User: The target is the DUF2294 domain-containing protein from Cyanophyceae, and the binder is a small helical protein.
Target sequence: MVAEPTRGQLERALGQRIQTIFRDRIGQRPAKAVCQMFDESLTIVLEDTTSPAERTLIDSGKTEIAKQLRLHLQESIKDALKVEIAQIVEQEVLAVLVDADLDSGYASVTAILQAPPSVRDPQSIPKLKRDRLEGASEPSFD
Starting binder: WDIDFLERLLRKVQRALEEAENEDDDEENKELIKSLKAIIALLEQLIFIARNAERRGDRGGRRTRRVIFKFMRQVIMENPDVRSIISFID

Co-folded model of the target and the binder:
């Protein structure tokens, strides 16, 4: 009964889940997460990931402290990222890479998969073609 | 070191900030206020992360708490303003 997800469904699920992981484990929910999948890989670009604490440290001239904290936090969540991504795409995750730029607030998560995720074709129901046919075939004598 | 210690530290730093904000606004005091606000923001973020890790109760949560406590010990030992405040916790 459960159909395979589309690529877009997986990408949205990944983005939402990573935003939650960042909120809970980095301390800042990214304002935006855009996921793109290519064969055995995926990349998630995150915007506005610098927490108020990190911004305050940077503004106080303590940028290196903020960078070291972020580095440790990102290292501590890689196992969770592997698990969560694998659950969504239903493939083993071979590697996760995480990096961030605290000044711009951008961060990236890249995952390498054992195999491409299984996705269904969202155009298996040709809705546009059906609508045109219905309009063109209007009965002539009703 | 545990989450309760971090919370006690947060309250001490908050009180120190209140005291600093009630004094003259010379440049030395302005720098102290900036430092105290930064420490408060950091403690609040780390306490939030640590409590979420405690709520999860799994191996990943224990690892995250361990990282937080190790990092806070390092920050405290390398920050004279925080060391000064800690000497009055007890």
């Amino acid at each position: 009964m459960v159909a395979e997800p589309t690529r877009g469904q997986l990408e949205r699920a990944l983005g939402q889940r990573i935003q939650t992981i960042f909120r809970d484990r980095i301390g800042q929910r990214p304002a935006k997460a855009v996921c793109q999948m290519f064969d055995e890989s995926l990349t998630i670009v995150l915007e506005d990931t610098t927490s108020p604490a990190e911004r305050t440290l940077i503004d106080s001239g303590k940028t290196e402290i903020a960078k070291q904290l972020r580095l440790h936090l990102q290292e501590s969540i890689k196992d969770a990222l592997k698990v969560e991504i694998a659950q969504i795409v239903e493939q083993e995750v071979l590697a996760v890479l995480v990096d961030a730029d605290l000044d711009s607030g951008y961060a990236s998560v890249t995952a390498i998969l054992q195999a491409p995720p299984s996705v269904r074709d969202p155009q298996s129901i040709p809705k546009l073609k059906r609508d045109r046919l219905e309009g063109a075939s209007e009965p002539s004598f009703d | 070191w545990d989450i309760d210690f971090l919370e006690r530290l947060l309250r001490k730093v908050q009180r120190a900030l209140e005291e600093a904000e009630n004094e003259d606004d010379d440049e030395e005091n302005k720098e102290l206020i900036k430092s105290l606000k930064a420490i408060i923001a950091l403690l609040e973020q780390l306490i939030f992360i640590a409590r979420n890790a405690e709520r999860r109760g799994d191996r990943g949560g224990r690892r995250t708490r361990r990282v937080i406590f190790k990092f806070m010990r390092q920050v405290i030992m390398e920050n004279p303003d925080v060391r000064s405040i800690i000497s009055f916790i007890d």
Every structure and binding outcome discussed here is computed by structure prediction; none has been measured. Trial 1: what would you expect if K37V, A41Q, N52Y and F71P were applied to the binder together and then tested against the target?

Model: Expect weaker binding, probably. The model no longer finds a dependable placement for the binder. Before, A41 on helix 2 rested against the target's A53, and F71 on helix 3 covered the target's Q68 and L69, while K37 and N52 made only faint contact with T56 and D24. Proline tends to break helices, so F71P is a plausible culprit, but four replacements came together and none can be singled out. The baseline stays as it was.

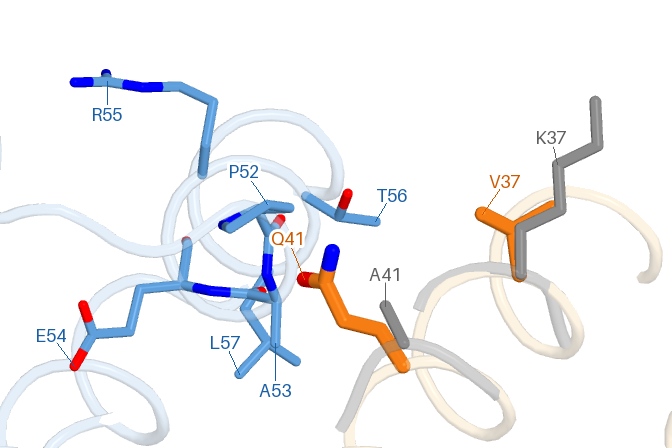
Binder replacements K37V and A41Q near target residues P52 to L57, with the variant laid onto the earlier pose; old side chains are gray, new ones orange and the target's residues blue. Dashes in these pictures mark polar contacts in a single prediction; the text counts only contacts that most of the models share.

User: Trial 2: predict the consequence of Q45F, L46F, T64L and I86L for target engagement.

Model: Probably stronger engagement, and all four carry forward into the new baseline. On helix 2, Q45 had hydrogen-bonded to the target's S51 and the backbone of I26. F45 gives up both bonds and lies against A53 and L69 instead. F46 keeps L46's contact with L69. On helix 3, T64 only grazed S76, whereas L64 reaches H72, L73 and S76. I86 on helix 4 has no steady contact before or after. The pose also shifts, bringing the binder's L42 onto A53, T56 and L57. A likely reason is that more nonpolar surface now meets a largely nonpolar patch, though the shares of the four can't be separated.

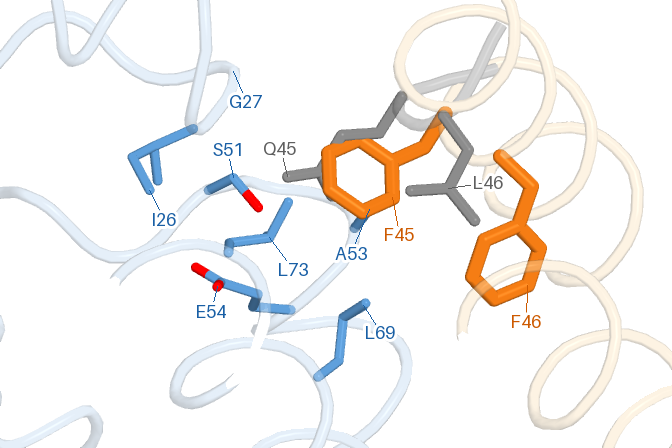
Binder replacements Q45F and L46F beside the target's I26, G27, S51, A53, E54, L69 and L73.

User: Trial 3 stays on helix 3. What's the likely effect of V67L, I68V, F71E and Q74V?

Model: Likely a loss in binding, so the baseline is unchanged. F71 had covered the target's I65, Q68, L69 and H72; E71 keeps only I65. L67 trades V67's contact with H72 for one with L69, V68 touches L69 as lightly as I68 did, and V74 loses Q74's hold on I65. A charged side chain is a poor substitute for an aromatic ring beside I65 and L69, which may explain part of the loss, but the group wasn't split.

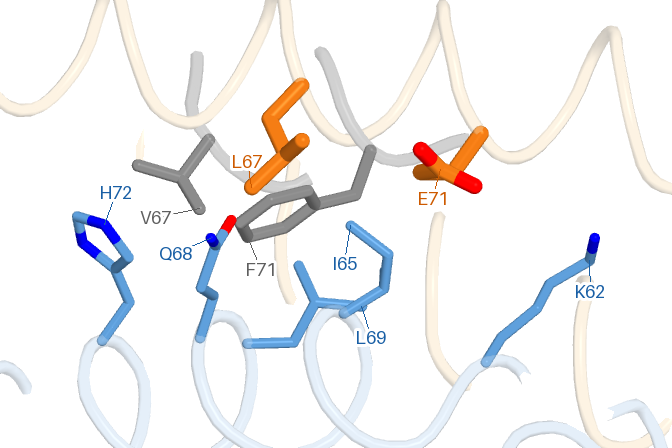
Binder replacements V67L and F71E facing the target's K62, I65, Q68, L69 and H72.

User: Trial 4: what's the verdict on I49Y, made alone on helix 2?

Model: Unfavourable, with weaker binding predicted. That is surprising locally: I49 touches only the target's L73, while Y49 keeps L73, adds R25 and I26, and hydrogen-bonds to the backbone of R25, I26 and G27. The cost appears elsewhere. The pose shifts, L42 loses A53 and T56, and R56 loses its hydrogen bond to the backbone of S76. The larger side chain may gain its own contacts by pushing the helix off a better fit. I49 stays.

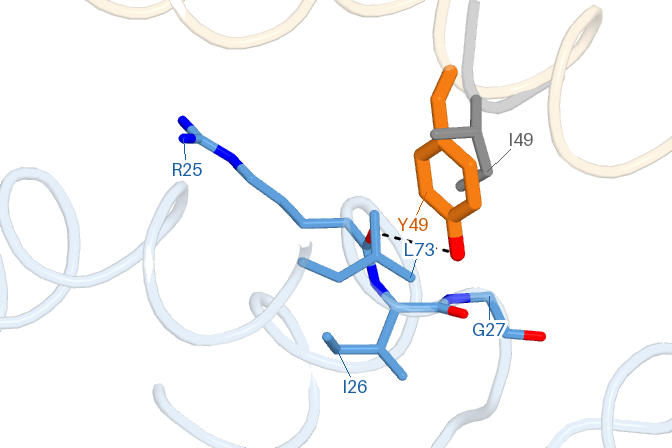
Binder replacement I49Y near the target's R25, I26, G27 and L73.

User: Trial 5: rate L42F with R63E. Helps, hurts, or neutral?

Model: Hurts, and badly, by the prediction; no reliable pose survives. L42 had been nestled against the target's A53, T56 and L57, while R63 on helix 3 only brushed H72. The bulkier ring at 42 may not fit where leucine did, but the charge reversal at 63 came with it, so the blame can't be assigned. Both are dropped.

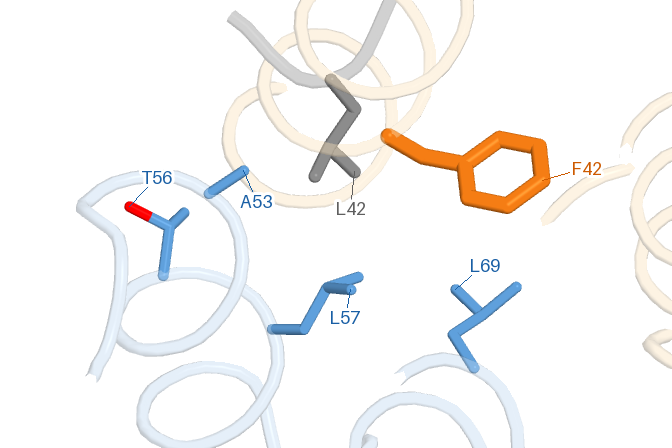
Binder replacement L42F near the target's A53, T56, L57 and L69.

User: Trial 6: what would you expect if F48W were applied alone?

Model: Expect stronger binding, probably; W48 joins the baseline. F48, on helix 2, had only light contact with the target's R23, D24 and G27. W48 settles firmly over D24, R25, I26 and G27. The larger aromatic surface probably covers this stretch better, and that seems to outweigh V75 losing its contact with I65.

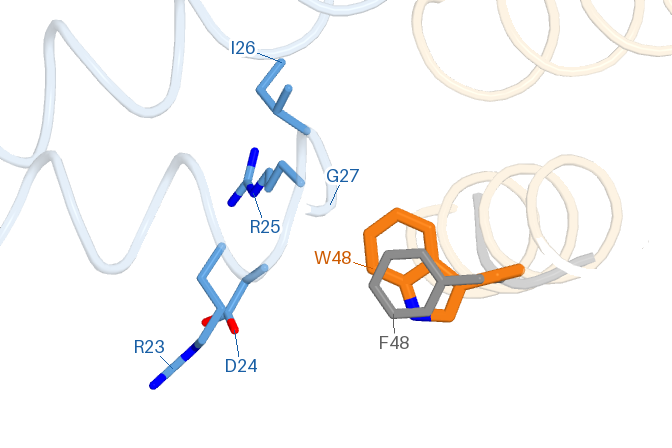
Binder replacement F48W over the target's R23, D24, R25, I26 and G27.

User: Trial 7: predict the consequence of F45Q, which puts the starting residue back at 45.

Model: Probably much weaker engagement, so F45 stays. Q45 recovers its hydrogen bonds to the target's S51 and the backbone of I26, and still touches A53, but it loses L69. W48 also lets go of I26. With this single replacement, the nonpolar ring appears worth more than the polar bonds, probably because it suits the greasy side chains of A53 and L69.

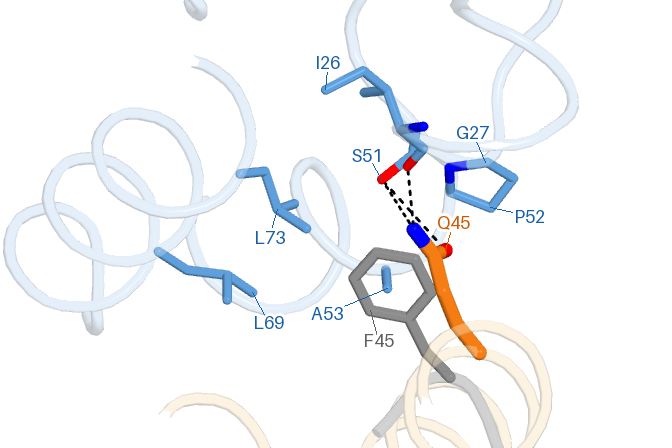
Binder replacement F45Q near the target's I26, G27, S51, P52, A53, L69 and L73.

User: Trial 8: what's the likely effect of L42I, N52G, F71Y and V75R together?

Model: Likely a large loss in binding, with no trustworthy pose. The baseline has L42 on the target's A53, T56 and L57, N52 hydrogen-bonded to the backbone of D24, F71 on I65, Q68 and L69, and V75 against K62. Glycine removes N52's side chain and loosens helices, while R75 would bring positive charge towards K62. Either could hurt, but the trial doesn't separate them. None is kept.

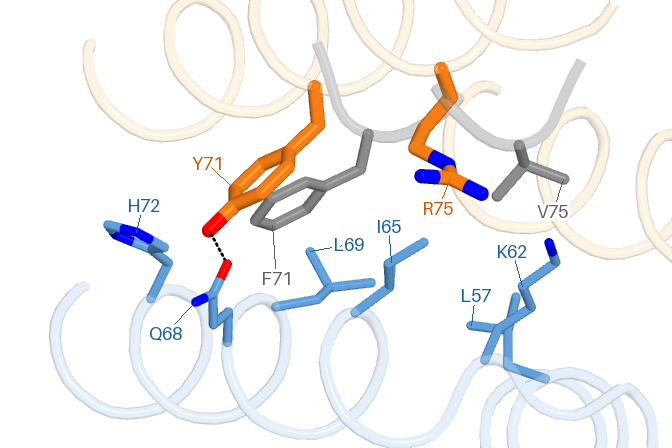
Binder replacements F71Y and V75R near the target's L57, K62, I65, Q68, L69 and H72.

User: Trial 9: what's the verdict on W48G?

Model: Unfavourable, with far weaker binding predicted. W48 covers the target's D24, R25, I26 and G27; G48 has no side chain and makes no steady contact. F71 picks up H72 and V75 picks up I65, but L64 loses H72. Losing the whole aromatic surface is the likely reason. W48 remains.

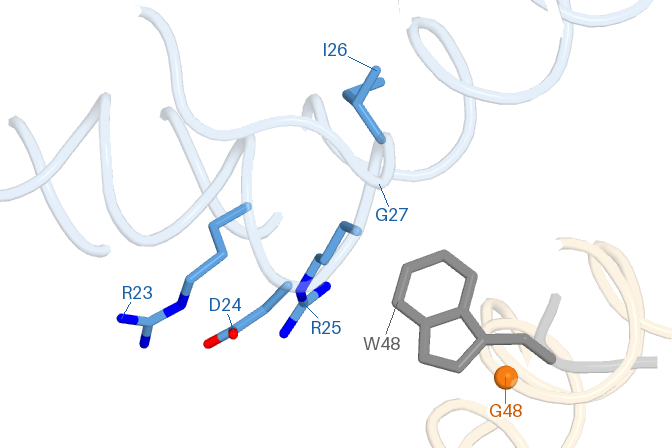
Binder replacement W48G beside the target's R23, D24, R25, I26 and G27.

User: Trial 10: rate V67T on helix 3.

Model: Hurts, by a wide margin in the prediction. Yet V67 lies against the target's H72, and so does T67, so the contacts don't explain the drop. Threonine is close to valine in size but more polar, which may suit this spot less well. V67 stays.

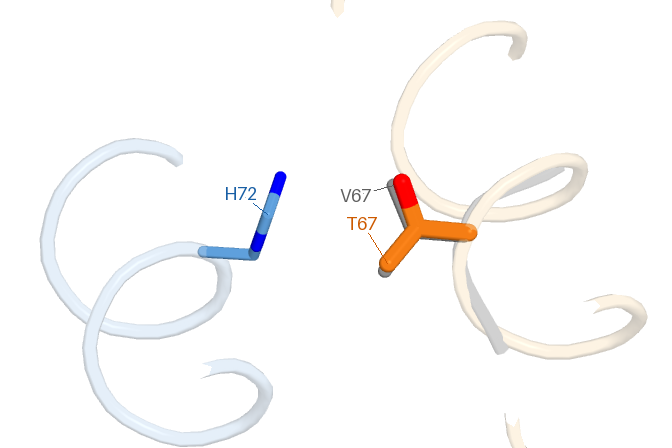
Binder replacement V67T against the target's H72.

User: Trial 11: what would you expect if A38V were applied on helix 2?

Model: Expect much weaker binding, probably. A38 only skims the target's T56 and S60, whereas V38 presses on L57 and K62. More contact comes with a worse prediction, perhaps because the added bulk crowds a close approach. A38 is retained.

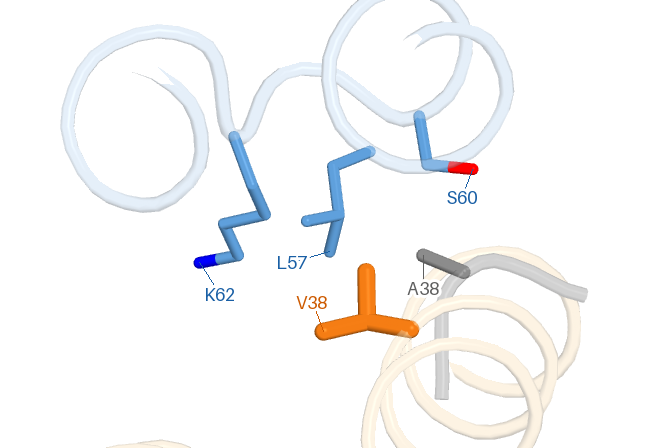
Binder replacement A38V near the target's L57, S60 and K62, with the old binder laid onto the new pose.

User: Trial 12: predict the consequence of E78D, near the end of helix 3.

Model: Probably no change in engagement. E78 forms a salt bridge with the target's K62, and D78 keeps it while also resting against that lysine. Both carry the negative charge that suits K62. With nothing gained, the baseline keeps E78.

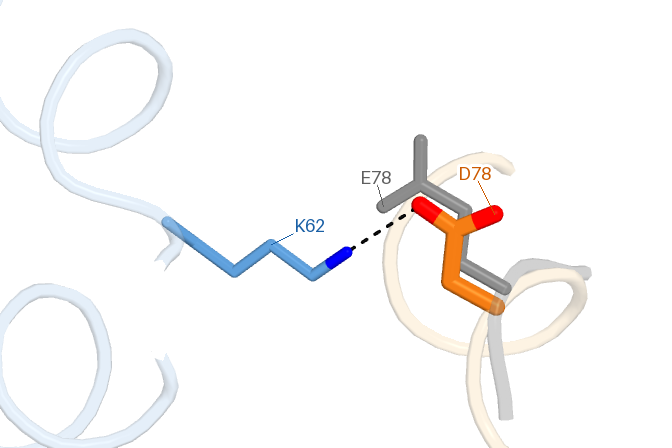
Binder replacement E78D facing the target's K62.

User: Trial 13: what's the likely effect of W48F, I49M, F71G and V75A?

Model: Likely a large loss in binding. F48 still covers the target's D24, R25, I26 and G27, so the visible damage is elsewhere: M49 loses L73, G71 drops from I65, Q68 and L69 to a faint touch on I65, and A75 loses K62. Trimming F71 to glycine strips away a ring's worth of surface and may matter most, but that isn't isolated. The baseline stands.

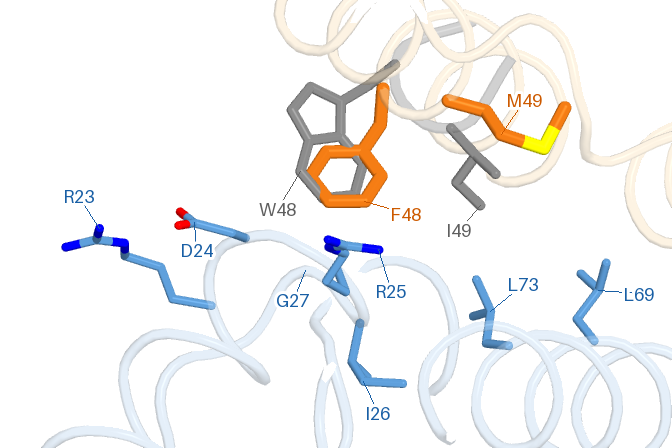
Binder replacements W48F and I49M near the target's R23 to G27, L69 and L73.

User: Trial 14: what's the verdict on N52R with K70E?

Model: Favourable: binding is predicted to improve, and both enter the baseline. The contacts don't make the reason clear. N52 gives up its hydrogen bond to the backbone of the target's D24, and R52 sits near R25, a like charge that would normally repel. Position 70, on helix 3, has no steady contact either way. F45 does gain L73. The credit belongs to the pair, not to either one.

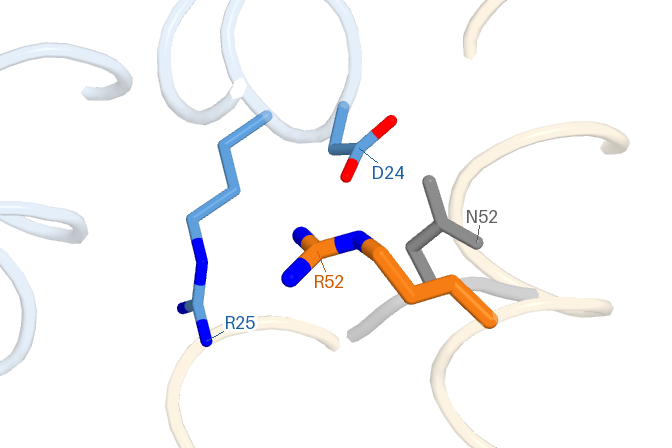
Binder replacement N52R near the target's D24 and R25.

User: Trial 15: rate K37F on helix 2.

Model: Hurts, and severely, on the prediction. K37 and F37 both graze the target's T56 and S60, so the ring gains nothing there, while A41 loses L57. A large nonpolar side chain that finds no firm partner may simply be a poor fit here. K37 stays.

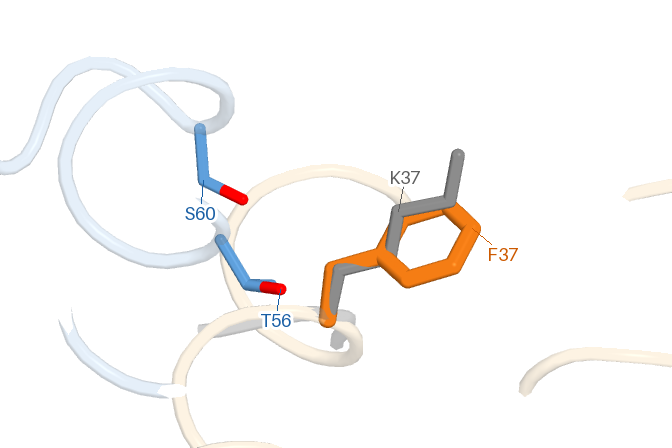
Binder replacement K37F near the target's T56 and S60.

User: Trial 16: what would you expect if V67Q, F71M, Q74Y and V75Y were applied together?

Model: Expect much weaker binding, probably. Q67 still meets the target's H72, and M71 still covers I65, Q68 and L69. Y75 even gains a hydrogen bond to K62 and firmer contact with K62 and I65. Against that, Y74 loses I65 and E78 loses its salt bridge with K62. Losing that charge pairing may contribute, but the four can't be untangled, and none is kept.

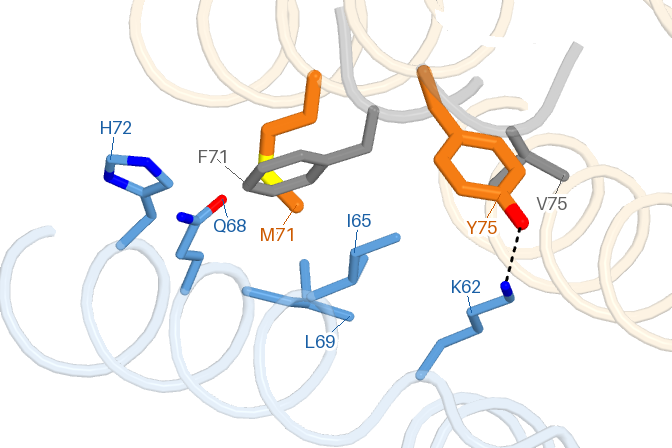
Binder replacements F71M and V75Y near the target's K62, I65, Q68, L69 and H72.

User: Trial 17: predict the consequence of L64F on helix 3.

Model: Probably far weaker engagement. L64 touches the target's H72 and L73; F64 keeps L73, adds S76 and loses H72. R52 gains a salt bridge with D24, but A41 loses L57, W48 loses R25 and I68 loses L69. The larger ring may disturb the fit around it. L64 stays.

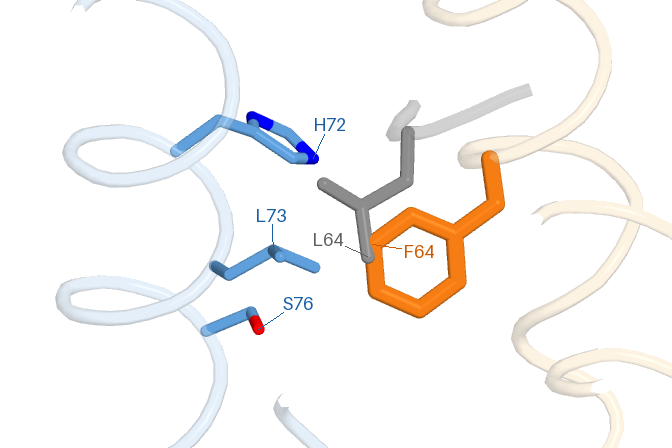
Binder replacement L64F near the target's H72, L73 and S76.

User: Trial 18: what's the likely effect of K34V, S35D, A41L and F71W?

Model: Likely a large loss in binding, with no dependable pose. In the baseline, K34 rests on the target's S60, S35 lightly meets K62, A41 fits against A53, T56 and L57, and F71 covers I65, Q68 and L69. Extra bulk at 41 or 71 could spoil close packing, but the trial can't say which replacement is responsible. The baseline is unchanged.

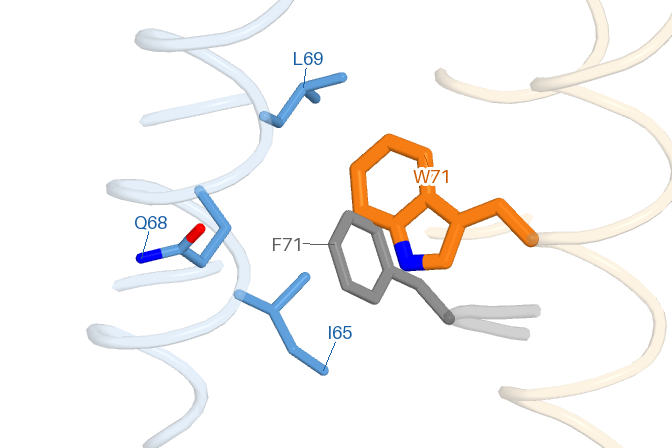
Binder replacement F71W near the target's I65, Q68 and L69, with the variant laid onto the earlier pose.

User: Trial 19: what's the verdict on K34N with W48F?

Model: Neutral. Binding is predicted to be about unchanged. N34 still rests on the target's S60. F48 keeps D24 and G27 but loses R25 and I26. An aromatic ring remains over part of that stretch, which may be why little is lost. The baseline is kept.

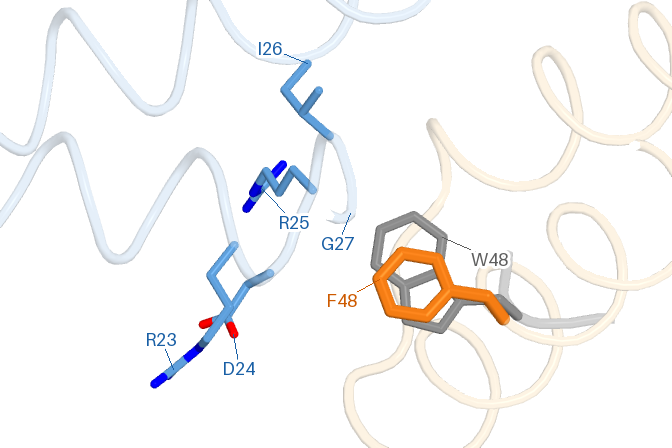
Binder replacement W48F near the target's R23, D24, R25, I26 and G27.

User: Which design finishes best, and what does this target want from a binder?

Model: The best is the baseline set in trial 14, carrying Q45F, L46F, F48W, N52R, T64L, K70E and I86L. It is predicted to bind far better than the start.
Final binder: WDIDFLERLLRKVQRALEEAENEDDDEENKELIKSLKAIIALLEFFIWIARRAERRGDRGGRRLRRVIFEFMRQVIMENPDVRSILSFID

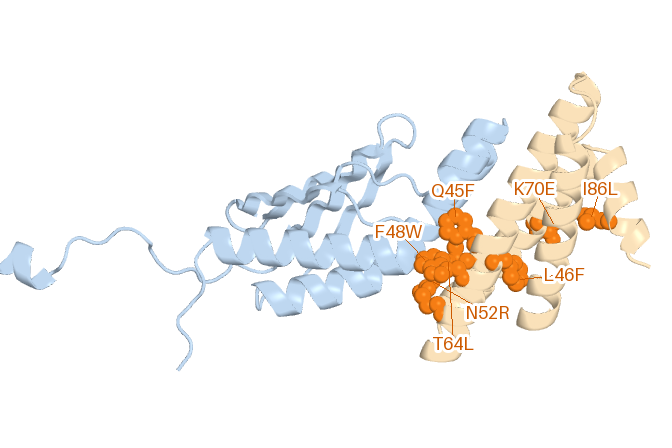
The whole final complex, target pale blue and binder pale orange, with the side chains that differ from the start as orange spheres.

The predictions favor two binder helices presenting mostly nonpolar side chains. On helix 2, position 45 wants a phenylalanine against the target's A53, L69 and L73; glutamine there is much worse, despite its hydrogen bonds. Position 48 wants a large aromatic over D24 to G27. Tryptophan improved on phenylalanine once, but phenylalanine paired with K34N came out level, so the firm lesson is to avoid glycine.

On helix 3, leucine at 64 and valine at 67 serve the H72 side, and phenylalanine at 64 or threonine at 67 costs a lot. F71 covers I65, Q68 and L69. Every group that replaced it did worse, though it was never tested alone. An acid at 78, glutamate or aspartate, suits K62.

Fit matters as much as contact. Keep alanine at 38, lysine at 37 and isoleucine at 49, since a bulkier side chain at each was predicted to weaken binding, even where it touched more of the target. L42 and A41 also look worth keeping, but their replacements always came in company. Arginine at 52 rests on a paired trial and sits near the like-charged R25, so treat it as a lead rather than a rule.